Researcher: The target is an HTH marR-type domain-containing protein: MSDLNFNGPKGSPLLYLREDKVKESLNTFFNVSKNFEKIILDKINNDTFGIADIRCLLIINLNPGIIFNELMEELDISKQSLNRVLKKLILKNFIIQKINLEDGRKKNLYLSNQTNRMLDNILEPILKDISDAFQKSGSNSVQGFNQIISNIVKRKKNEY

The starting design is a 63-residue minibinder: GELTFEEAFEYLEENGLLPIFVEYIKSLEEEFGDEFDPEEIKALLQQFAEVVMEQLAEEEEEQ

Co-folded model of the target and the binder:
Amino acid sequence: MSDLNFNGPKGSPLLYLREDKVKESLNTFFNVSKNFEKIILDKINNDTFGIADIRCLLIINLNPGIIFNELMEELDISKQSLNRVLKKLILKNFIIQKINLEDGRKKNLYLSNQTNRMLDNILEPILKDISDAFQKSGSNSVQGFNQIISNIVKRKKNEY
Amino acid sequence: GELTFEEAFEYLEENGLLPIFVEYIKSLEEEFGDEFDPEEIKALLQQFAEVVMEQLAEEEEEQ
């Protein structure tokens, strides 16, 4: 039988809130993000695409029909950087726009099926790692993980 | 399916869609804060025409 509170330092049941544990968690987020970026870069194997391009394609893949302002909010990068990425992706026909014949200014962003397949291939090792981790951890752990991540992201929206 | 620039231009002109294409280009330039050069405009015109042709063909099948 576990004596968690009995063996806790000075009766603190929330050891995960110690500053050093929170810093360790921050470092873990950095390491995971860097590892995913490395896997993506190895898969694209070219010098014209980068992480911002793949992130942009992923957001459109998850939100077909997204418009520029929504995409800018999701990517949380400078408008200048987003515009450079989008211009490139549109000109190279990775992003398809459904045309409003009554108002050419309205632009909804989609990926072609070919681009979606390319994206899935690039992301496959990461998606498998995440899926395997979720399966091994179980639904309660996945729900806890999702809650933690949502609380971090929601704080940003409420402050603006 | 892939259209040459001349085919795409004629299609848009014959269907009265060049003004909408101009709006589309100007809106993109406003969004990007940068102007397209002539070769980029040609590529975008071809893409625009192909998308419109596909959209109108889908509407005919529904009717």
């Amino acid at each position: 039988m576990s004596d968690l509170n009995f063996n806790g330092p000075k009766g603190s049941p929330l050891l995960y809130l110690r500053e050093d544990k929170v810093k360790e968690s921050l470092n873990t987020f950095f390491n995971v993000s860097k590892n995913f970026e490395k896997i993506i870069l190895d898969k694209i194997n070219n010098d014209t695409f980068g992480i911002a391009d793949i992130r942009c394609l992923l957001i459109i893949n998850l939100n077909p029909g997204i418009i520029f302002n929504e995409l800018m909010e999701e990517l949380d990068i400078s408008k200048q950087s987003l515009n450079r990425v989008l211009k490139k992706l549109i000109l190279k026909n990775f992003i398809i726009q459904k045309i409003n014949l009554e108002d050419g200014r309205k632009k909804n962003l989609y990926l072609s099926n070919q681009t979606n397949r390319m994206l899935d291939n690039i992301l496959e090792p990461i998606l498998k790692d995440i899926s395997d981790a979720f399966q091994k951890s179980g639904s309660n752990s996945v729900q806890g993980f999702n809650q933690i991540i949502s609380n971090i992201v929601k704080r940003k929206k409420n402050e603006y | 399916g892939e259209l040459t620039f001349e085919e795409a231009f004629e299609y848009l002109e014959e269907n009265g869609l060049l003004p909408i294409f101009v709006e589309y280009i100007k809106s993109l330039e406003e969004e990007f804060g940068d102007e397209f050069d002539p070769e980029e405009i040609k590529a975008l015109l071809q893409q625009f025409a192909e998308v419109v042709m596909e959209q109108l063909a889908e509407e005919e099948e529904e009717q």

Where do they meet?

Modeller: The structures, and every verdict on binding, are computed rather than measured. The binder's helices 2 and 3 and their connecting loop cover the target's helical residues F68, N83, L86, K87 and L91, its strand residues Q97, I99 and K107, and its loop from L101 to R105. Each variant is compared with the reference, the best design so far.

Researcher: What do S27H, F32W and E40Q do?

Modeller: Predicted affinity is lower, so they are dropped. S27 hydrogen-bonds to target K107, F32 lies against target F68 and L86, and E40 forms a salt bridge with target K87. The variant has no reliable pose, so crowding and lost charge pairing are only possible causes.

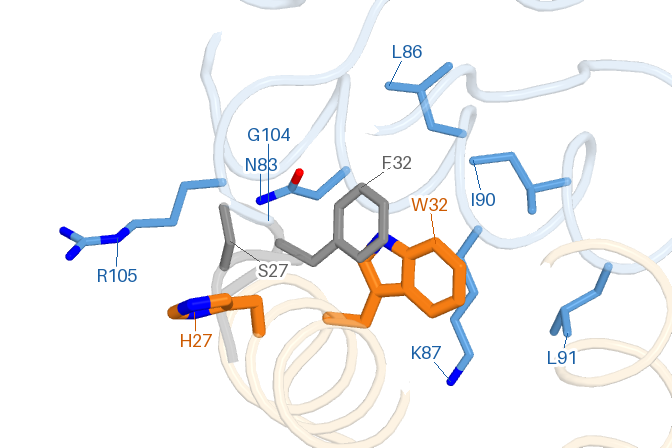
F32W and S27H near target L86, K87 and R105, with old side chains gray, new ones orange and target residues blue. Dashes in these pictures mark polar contacts in a single prediction; the text follows the consensus of the predictions, so the two can differ.

Researcher: And L28N, E35D and A43I?

Modeller: This variant is predicted to bind more tightly and becomes the reference. In helix 2, N28 keeps leucine's contact with target K107, and its amide adds a hydrogen bond to target Q97. In helix 3, I43 reaches the hydrophobic target L91, which alanine does not. Position 35 still only grazes the target. Either new contact could explain the gain.

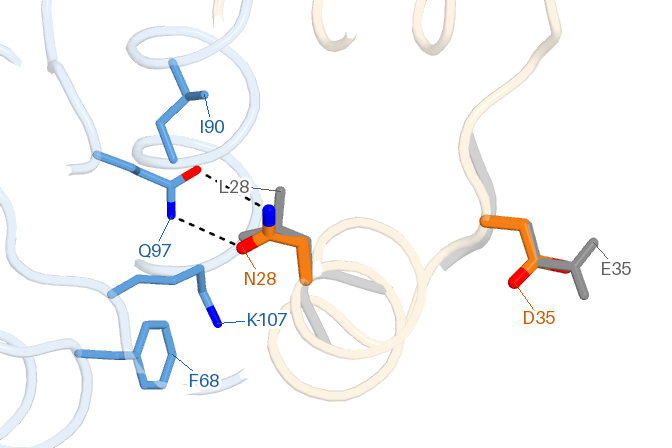
L28N and E35D with target F68, I90, Q97 and K107.

Researcher: What about D34F with L44E?

Modeller: The pair is expected to hurt badly. It removes the binder loop's salt bridge from D34 to target K87 and puts a charge where L44 meets target L91. Either could be costly, though no dependable pose emerges.

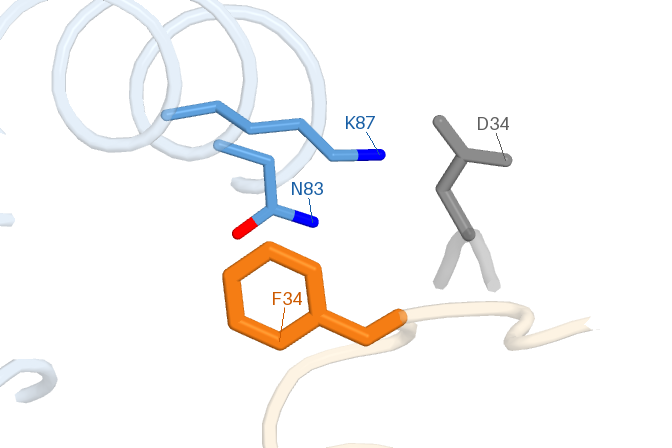
D34F beside target N83 and K87.

Researcher: How do Y24F and F32L fare?

Modeller: Predicted affinity is much higher, and both are carried forward. F24 loses tyrosine's hydrogen bond to target Q97 but still rests on target Q97, I99 and K107. L32 keeps its contacts with target N83, L86 and K87 while exchanging I90 for F68. The hydroxyl seems dispensable and leucine may fit better, but their contributions cannot be separated.

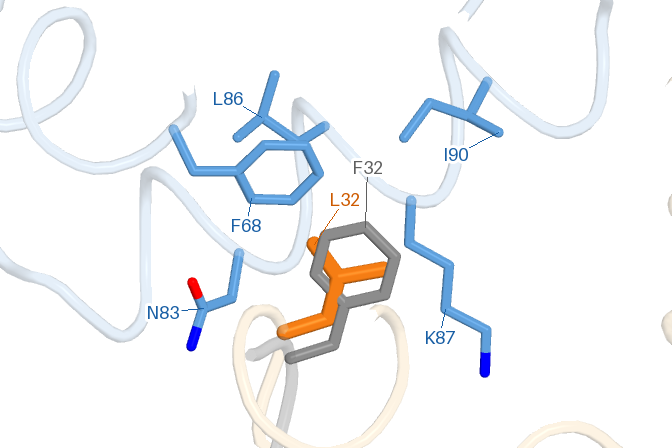
F32L among target F68, N83, L86, K87 and I90.

Researcher: And F24L, E40R and F48M?

Modeller: The variant is predicted to bind far more weakly, and its placement is uncertain. Both aromatic rings on target I99 disappear, and the acid paired with target K87 becomes positive, plausibly repelling it.

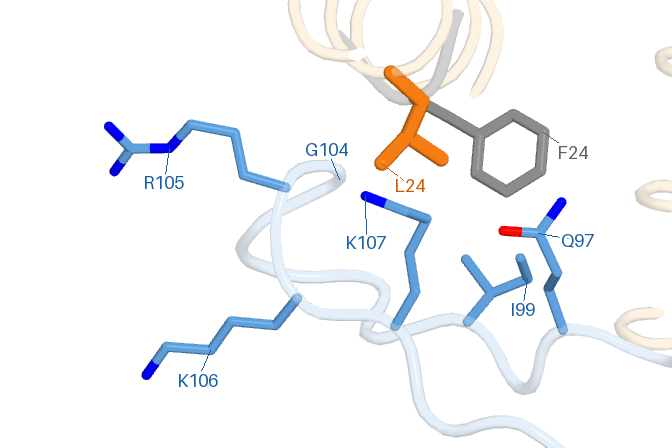
F24L, overlaid on the reference pose, near target Q97, I99 and K107.

Researcher: What happens with E40K and Q55R?

Modeller: Predicted affinity falls steeply, with no trustworthy pose. In the reference, Q55 hydrogen-bonds to the backbone of target I99 and E40 pairs with target K87. Added positive charge in helix 3 may suit this lysine-rich surface poorly.

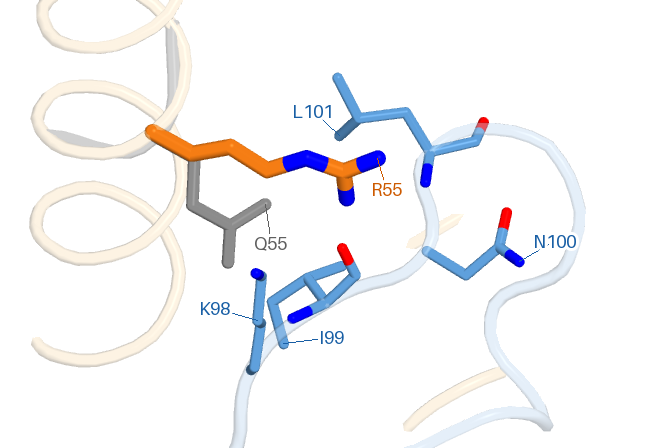
Q55R, overlaid on the reference pose, near target K98 and I99.

Researcher: How about L17F, E31D and E40Q?

Modeller: These are expected to hurt greatly. L17 only brushes target L101, whereas E31 and E40 form salt bridges with target K107 and K87. Shortening one acid and neutralizing the other could weaken both links, but the new contacts are unresolved.

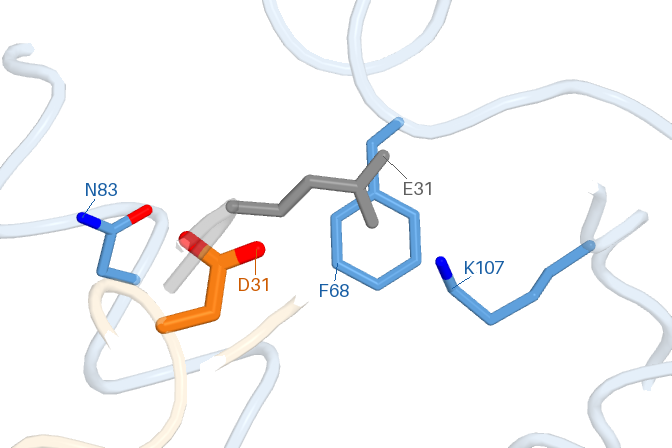
E31D, overlaid on the reference pose, near target F68 and K107.

Researcher: What of G33D and V52A?

Modeller: Tighter binding is predicted, making this the reference. Loop position 33 hardly meets target N83 either way, and A52 largely gives up valine's packing on target I99 and L101. Meanwhile, binder L17, I20 and F24 gain contacts with target L101, E102 and G104, respectively. The smaller side chain may let helix 2 settle against that loop.

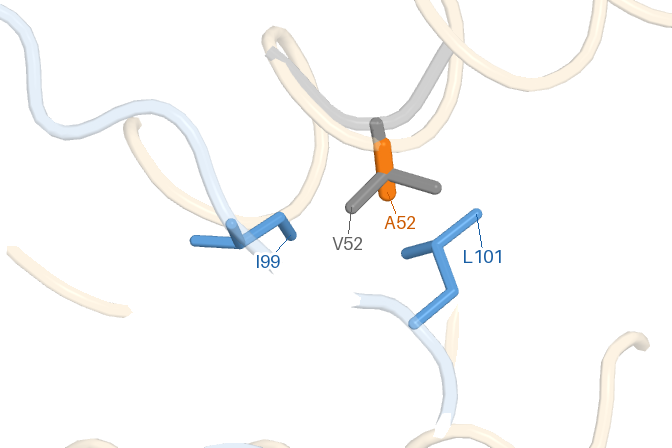
V52A beside target I99 and L101.

Researcher: And I20F with E23K?

Modeller: This variant is predicted to bind more weakly. F20 keeps target L101 but loses E102. K23 removes a like-charge encounter with target D103, yet forfeits the hydrogen bond to the target's G104 backbone and finds no stable partner. The fit against this loop appears to loosen.

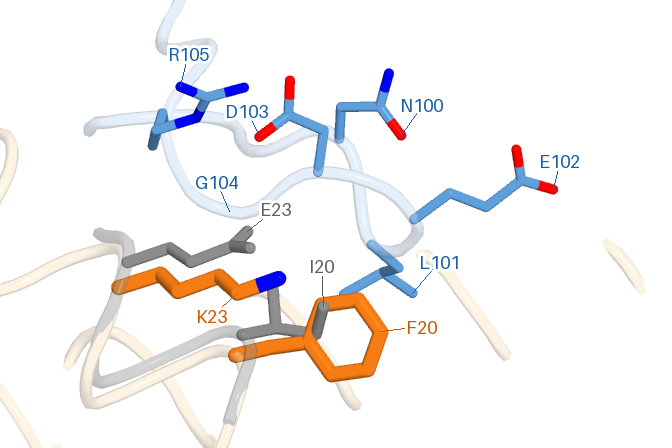
I20F and E23K along target residues N100 to R105.

Researcher: What do I20N, E31Y and F36D give?

Modeller: Much lower predicted affinity, and no settled pose. Polar groups replace the hydrophobic side chains against target L101 and K87, and tyrosine cannot reproduce E31's salt bridge to target K107. Any of these could contribute.

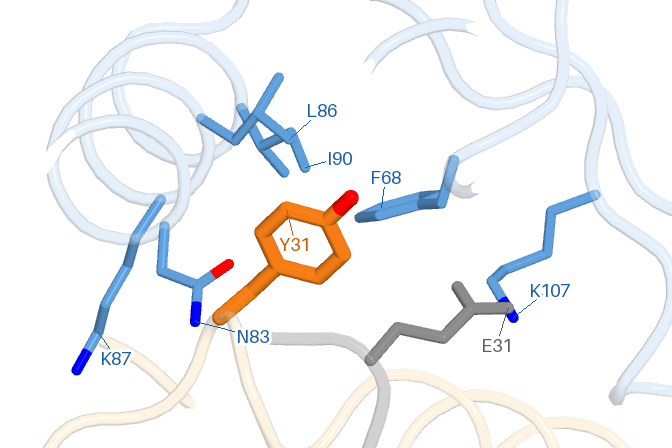
E31Y, overlaid on the reference pose, near target F68, N83 and K107.

Researcher: How do E23R and D34S compare?

Modeller: Predicted affinity is about the same, so the reference stays. R23 hydrogen-bonds to the backbone of target D103 instead of G104, and S34 replaces the salt bridge to target K87 with a hydrogen bond. The new polar contacts may compensate for the old.

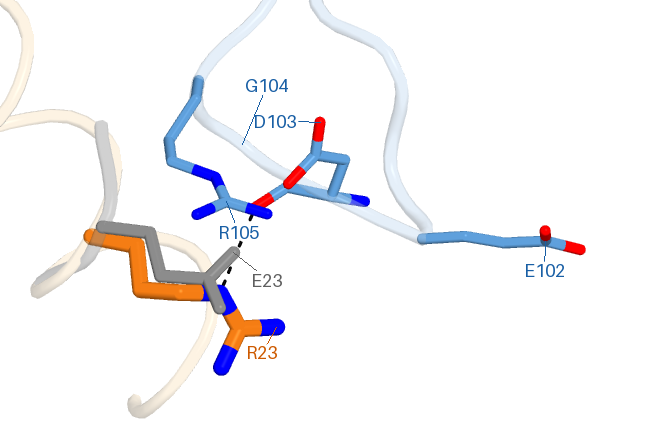
E23R near target D103 and G104.

Researcher: And L32R with V51T?

Modeller: Far weaker binding is predicted. R32 still touches target F68 and hydrogen-bonds to N83, but abandons L86 and K87. T51 contacts target K98 instead of I99. Both give up hydrophobic packing, and arginine may also be unwelcome near the target's lysines.

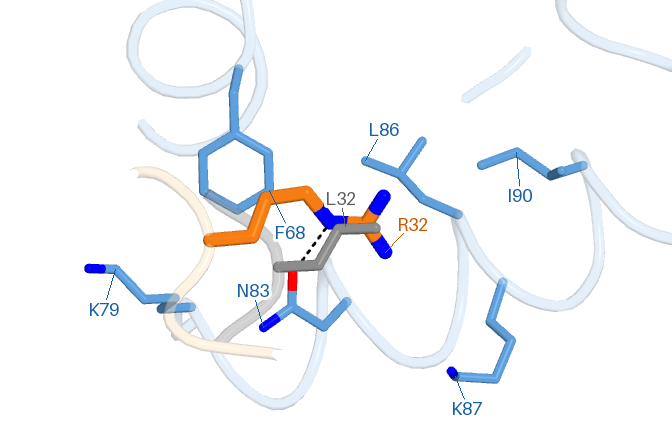
L32R among target F68, K79, N83, L86 and K87.

Researcher: What about E23W and F36I?

Modeller: They are expected to hurt severely. Tryptophan replaces the acid bonded to the target's G104 backbone, and isoleucine removes the ring lying against target K87. Without a credible pose, the cause remains open.

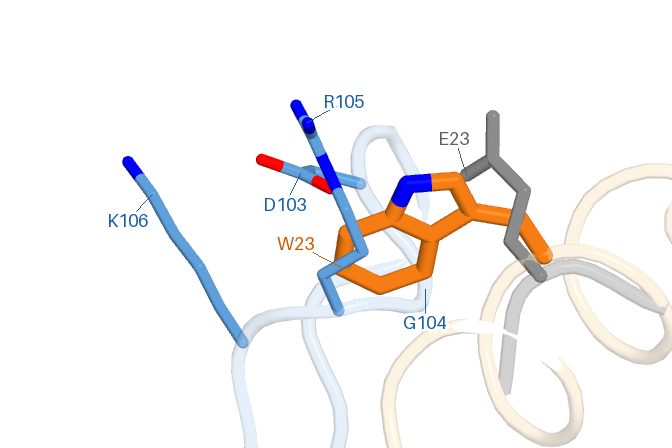
E23W, overlaid on the reference pose, near target D103, G104 and R105.

Researcher: How about E31Q and D35S?

Modeller: Predicted binding is essentially unchanged, and neither is adopted. Q31 stays on target F68 and holds target K107 by a hydrogen bond in place of the salt bridge. Position 35 bonds to target K87 through its own backbone, which serine preserves.

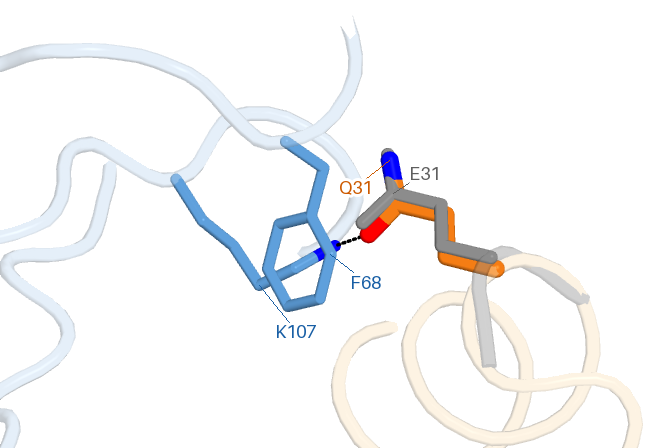
E31Q beside target F68 and K107.

Researcher: What follows from I20K and N28L?

Modeller: Predicted affinity is lower. K20 keeps target L101 and bonds to its backbone, but loses packing on E102. L28 touches target F68 and K107 but cannot hydrogen-bond to Q97. That fits a useful role for asparagine here, although no variant isolates it.

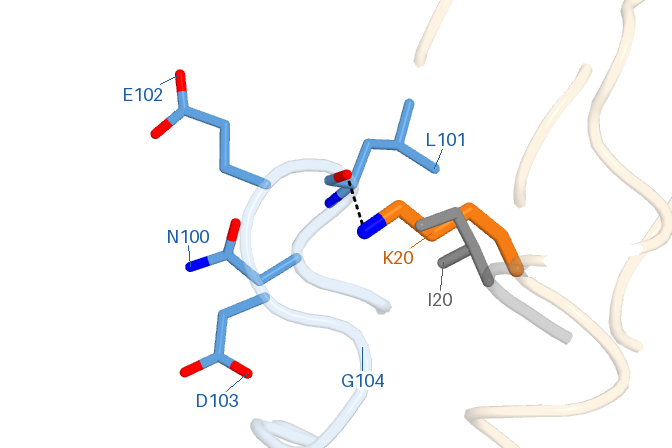
I20K near target L101 and E102.

Researcher: And L3M, I20Q and E59R?

Modeller: They are expected to make little difference, and the reference stands. Position 3 has no lasting target contact either way. Q20 loses most of isoleucine's packing on target L101 and E102, while R59 in helix 3 gains a salt bridge to target E102, perhaps offsetting that loss.

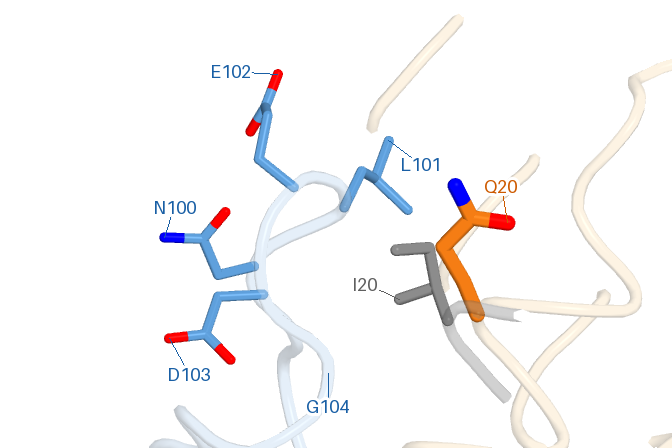
I20Q near target L101 and E102.

Researcher: What does E31Q do alongside L56F?

Modeller: That variant is predicted to bind more weakly. Q31 keeps target F68 but this time makes no bond to K107, while F56 rests on target L101 as leucine does. Since E31Q is tolerated alongside D35S, the larger ring or the missing bond may be responsible.

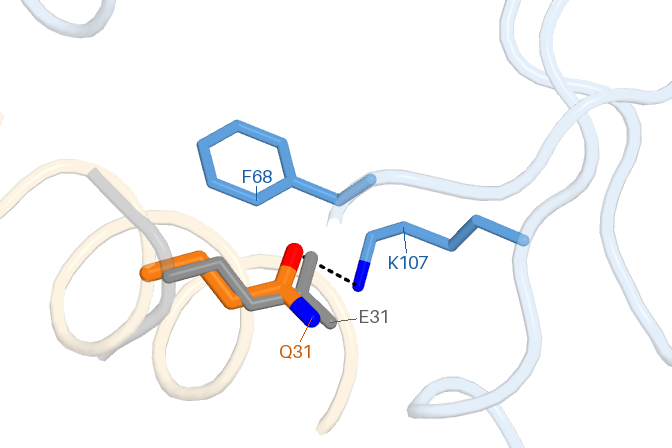
E31Q with target F68 and K107.

Researcher: And E23W, Q47W and Q55E?

Modeller: Predicted affinity is far lower, and the binder shifts. W23 leaves target G104 for I99 and K107. W47 still touches target N93 but loses glutamine's hydrogen bonds to the I90 and L91 backbone, and E55 lets go of target K98 and I99. Those backbone bonds may help hold the binder in register.

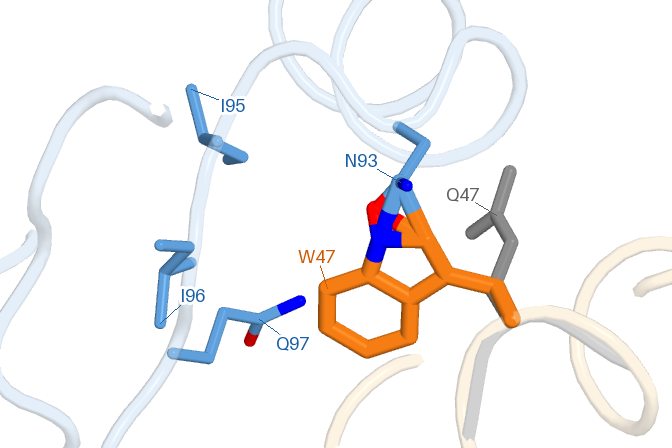
Q47W near target N93 and I95, with the old binder overlaid on the new pose.

Researcher: Which design is best overall?

Modeller: The one carrying Y24F, L28N, F32L, G33D, E35D, A43I and V52A, predicted to bind much more tightly than the start: GELTFEEAFEYLEENGLLPIFVEFIKSNEEELDDDFDPEEIKILLQQFAEVAMEQLAEEEEEQ

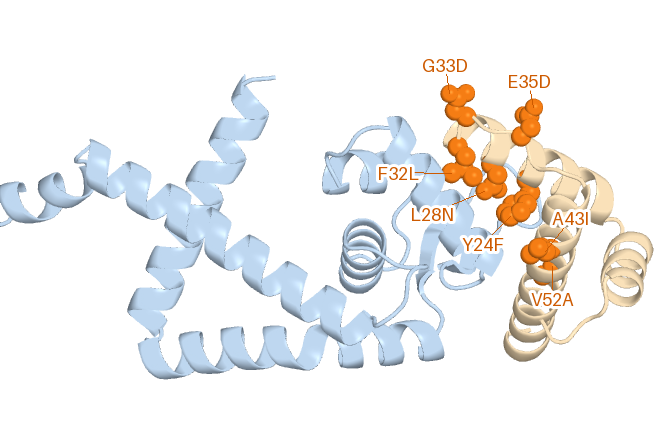
The final complex, with the target pale blue, the binder pale orange and changed side chains as orange spheres.

Researcher: What does this target want from a binder?

Modeller: The changes come in groups, so individual preferences are inferred. The predictions favor hydrophobic packing: binder L32 on target F68 and L86, binder F24, F48 and V51 on target I99, binder I43 and L44 on target L91, and binder F36 along target K87. A small residue at binder position 52 may help L17 and I20 meet the target loop.

Around that packing, they favor binder E40 facing target K87, N28 bonding to target Q97, and Q47 and Q55 bonding to the target backbone. Binder positions 23, 31 and 34 tolerate some polar replacements that retain a hydrogen bond. The predictions disfavor variants that lose the acid at 40, put charge at 32 or 44, or place bulky aromatics at the polar positions 23, 31, 34 and 47.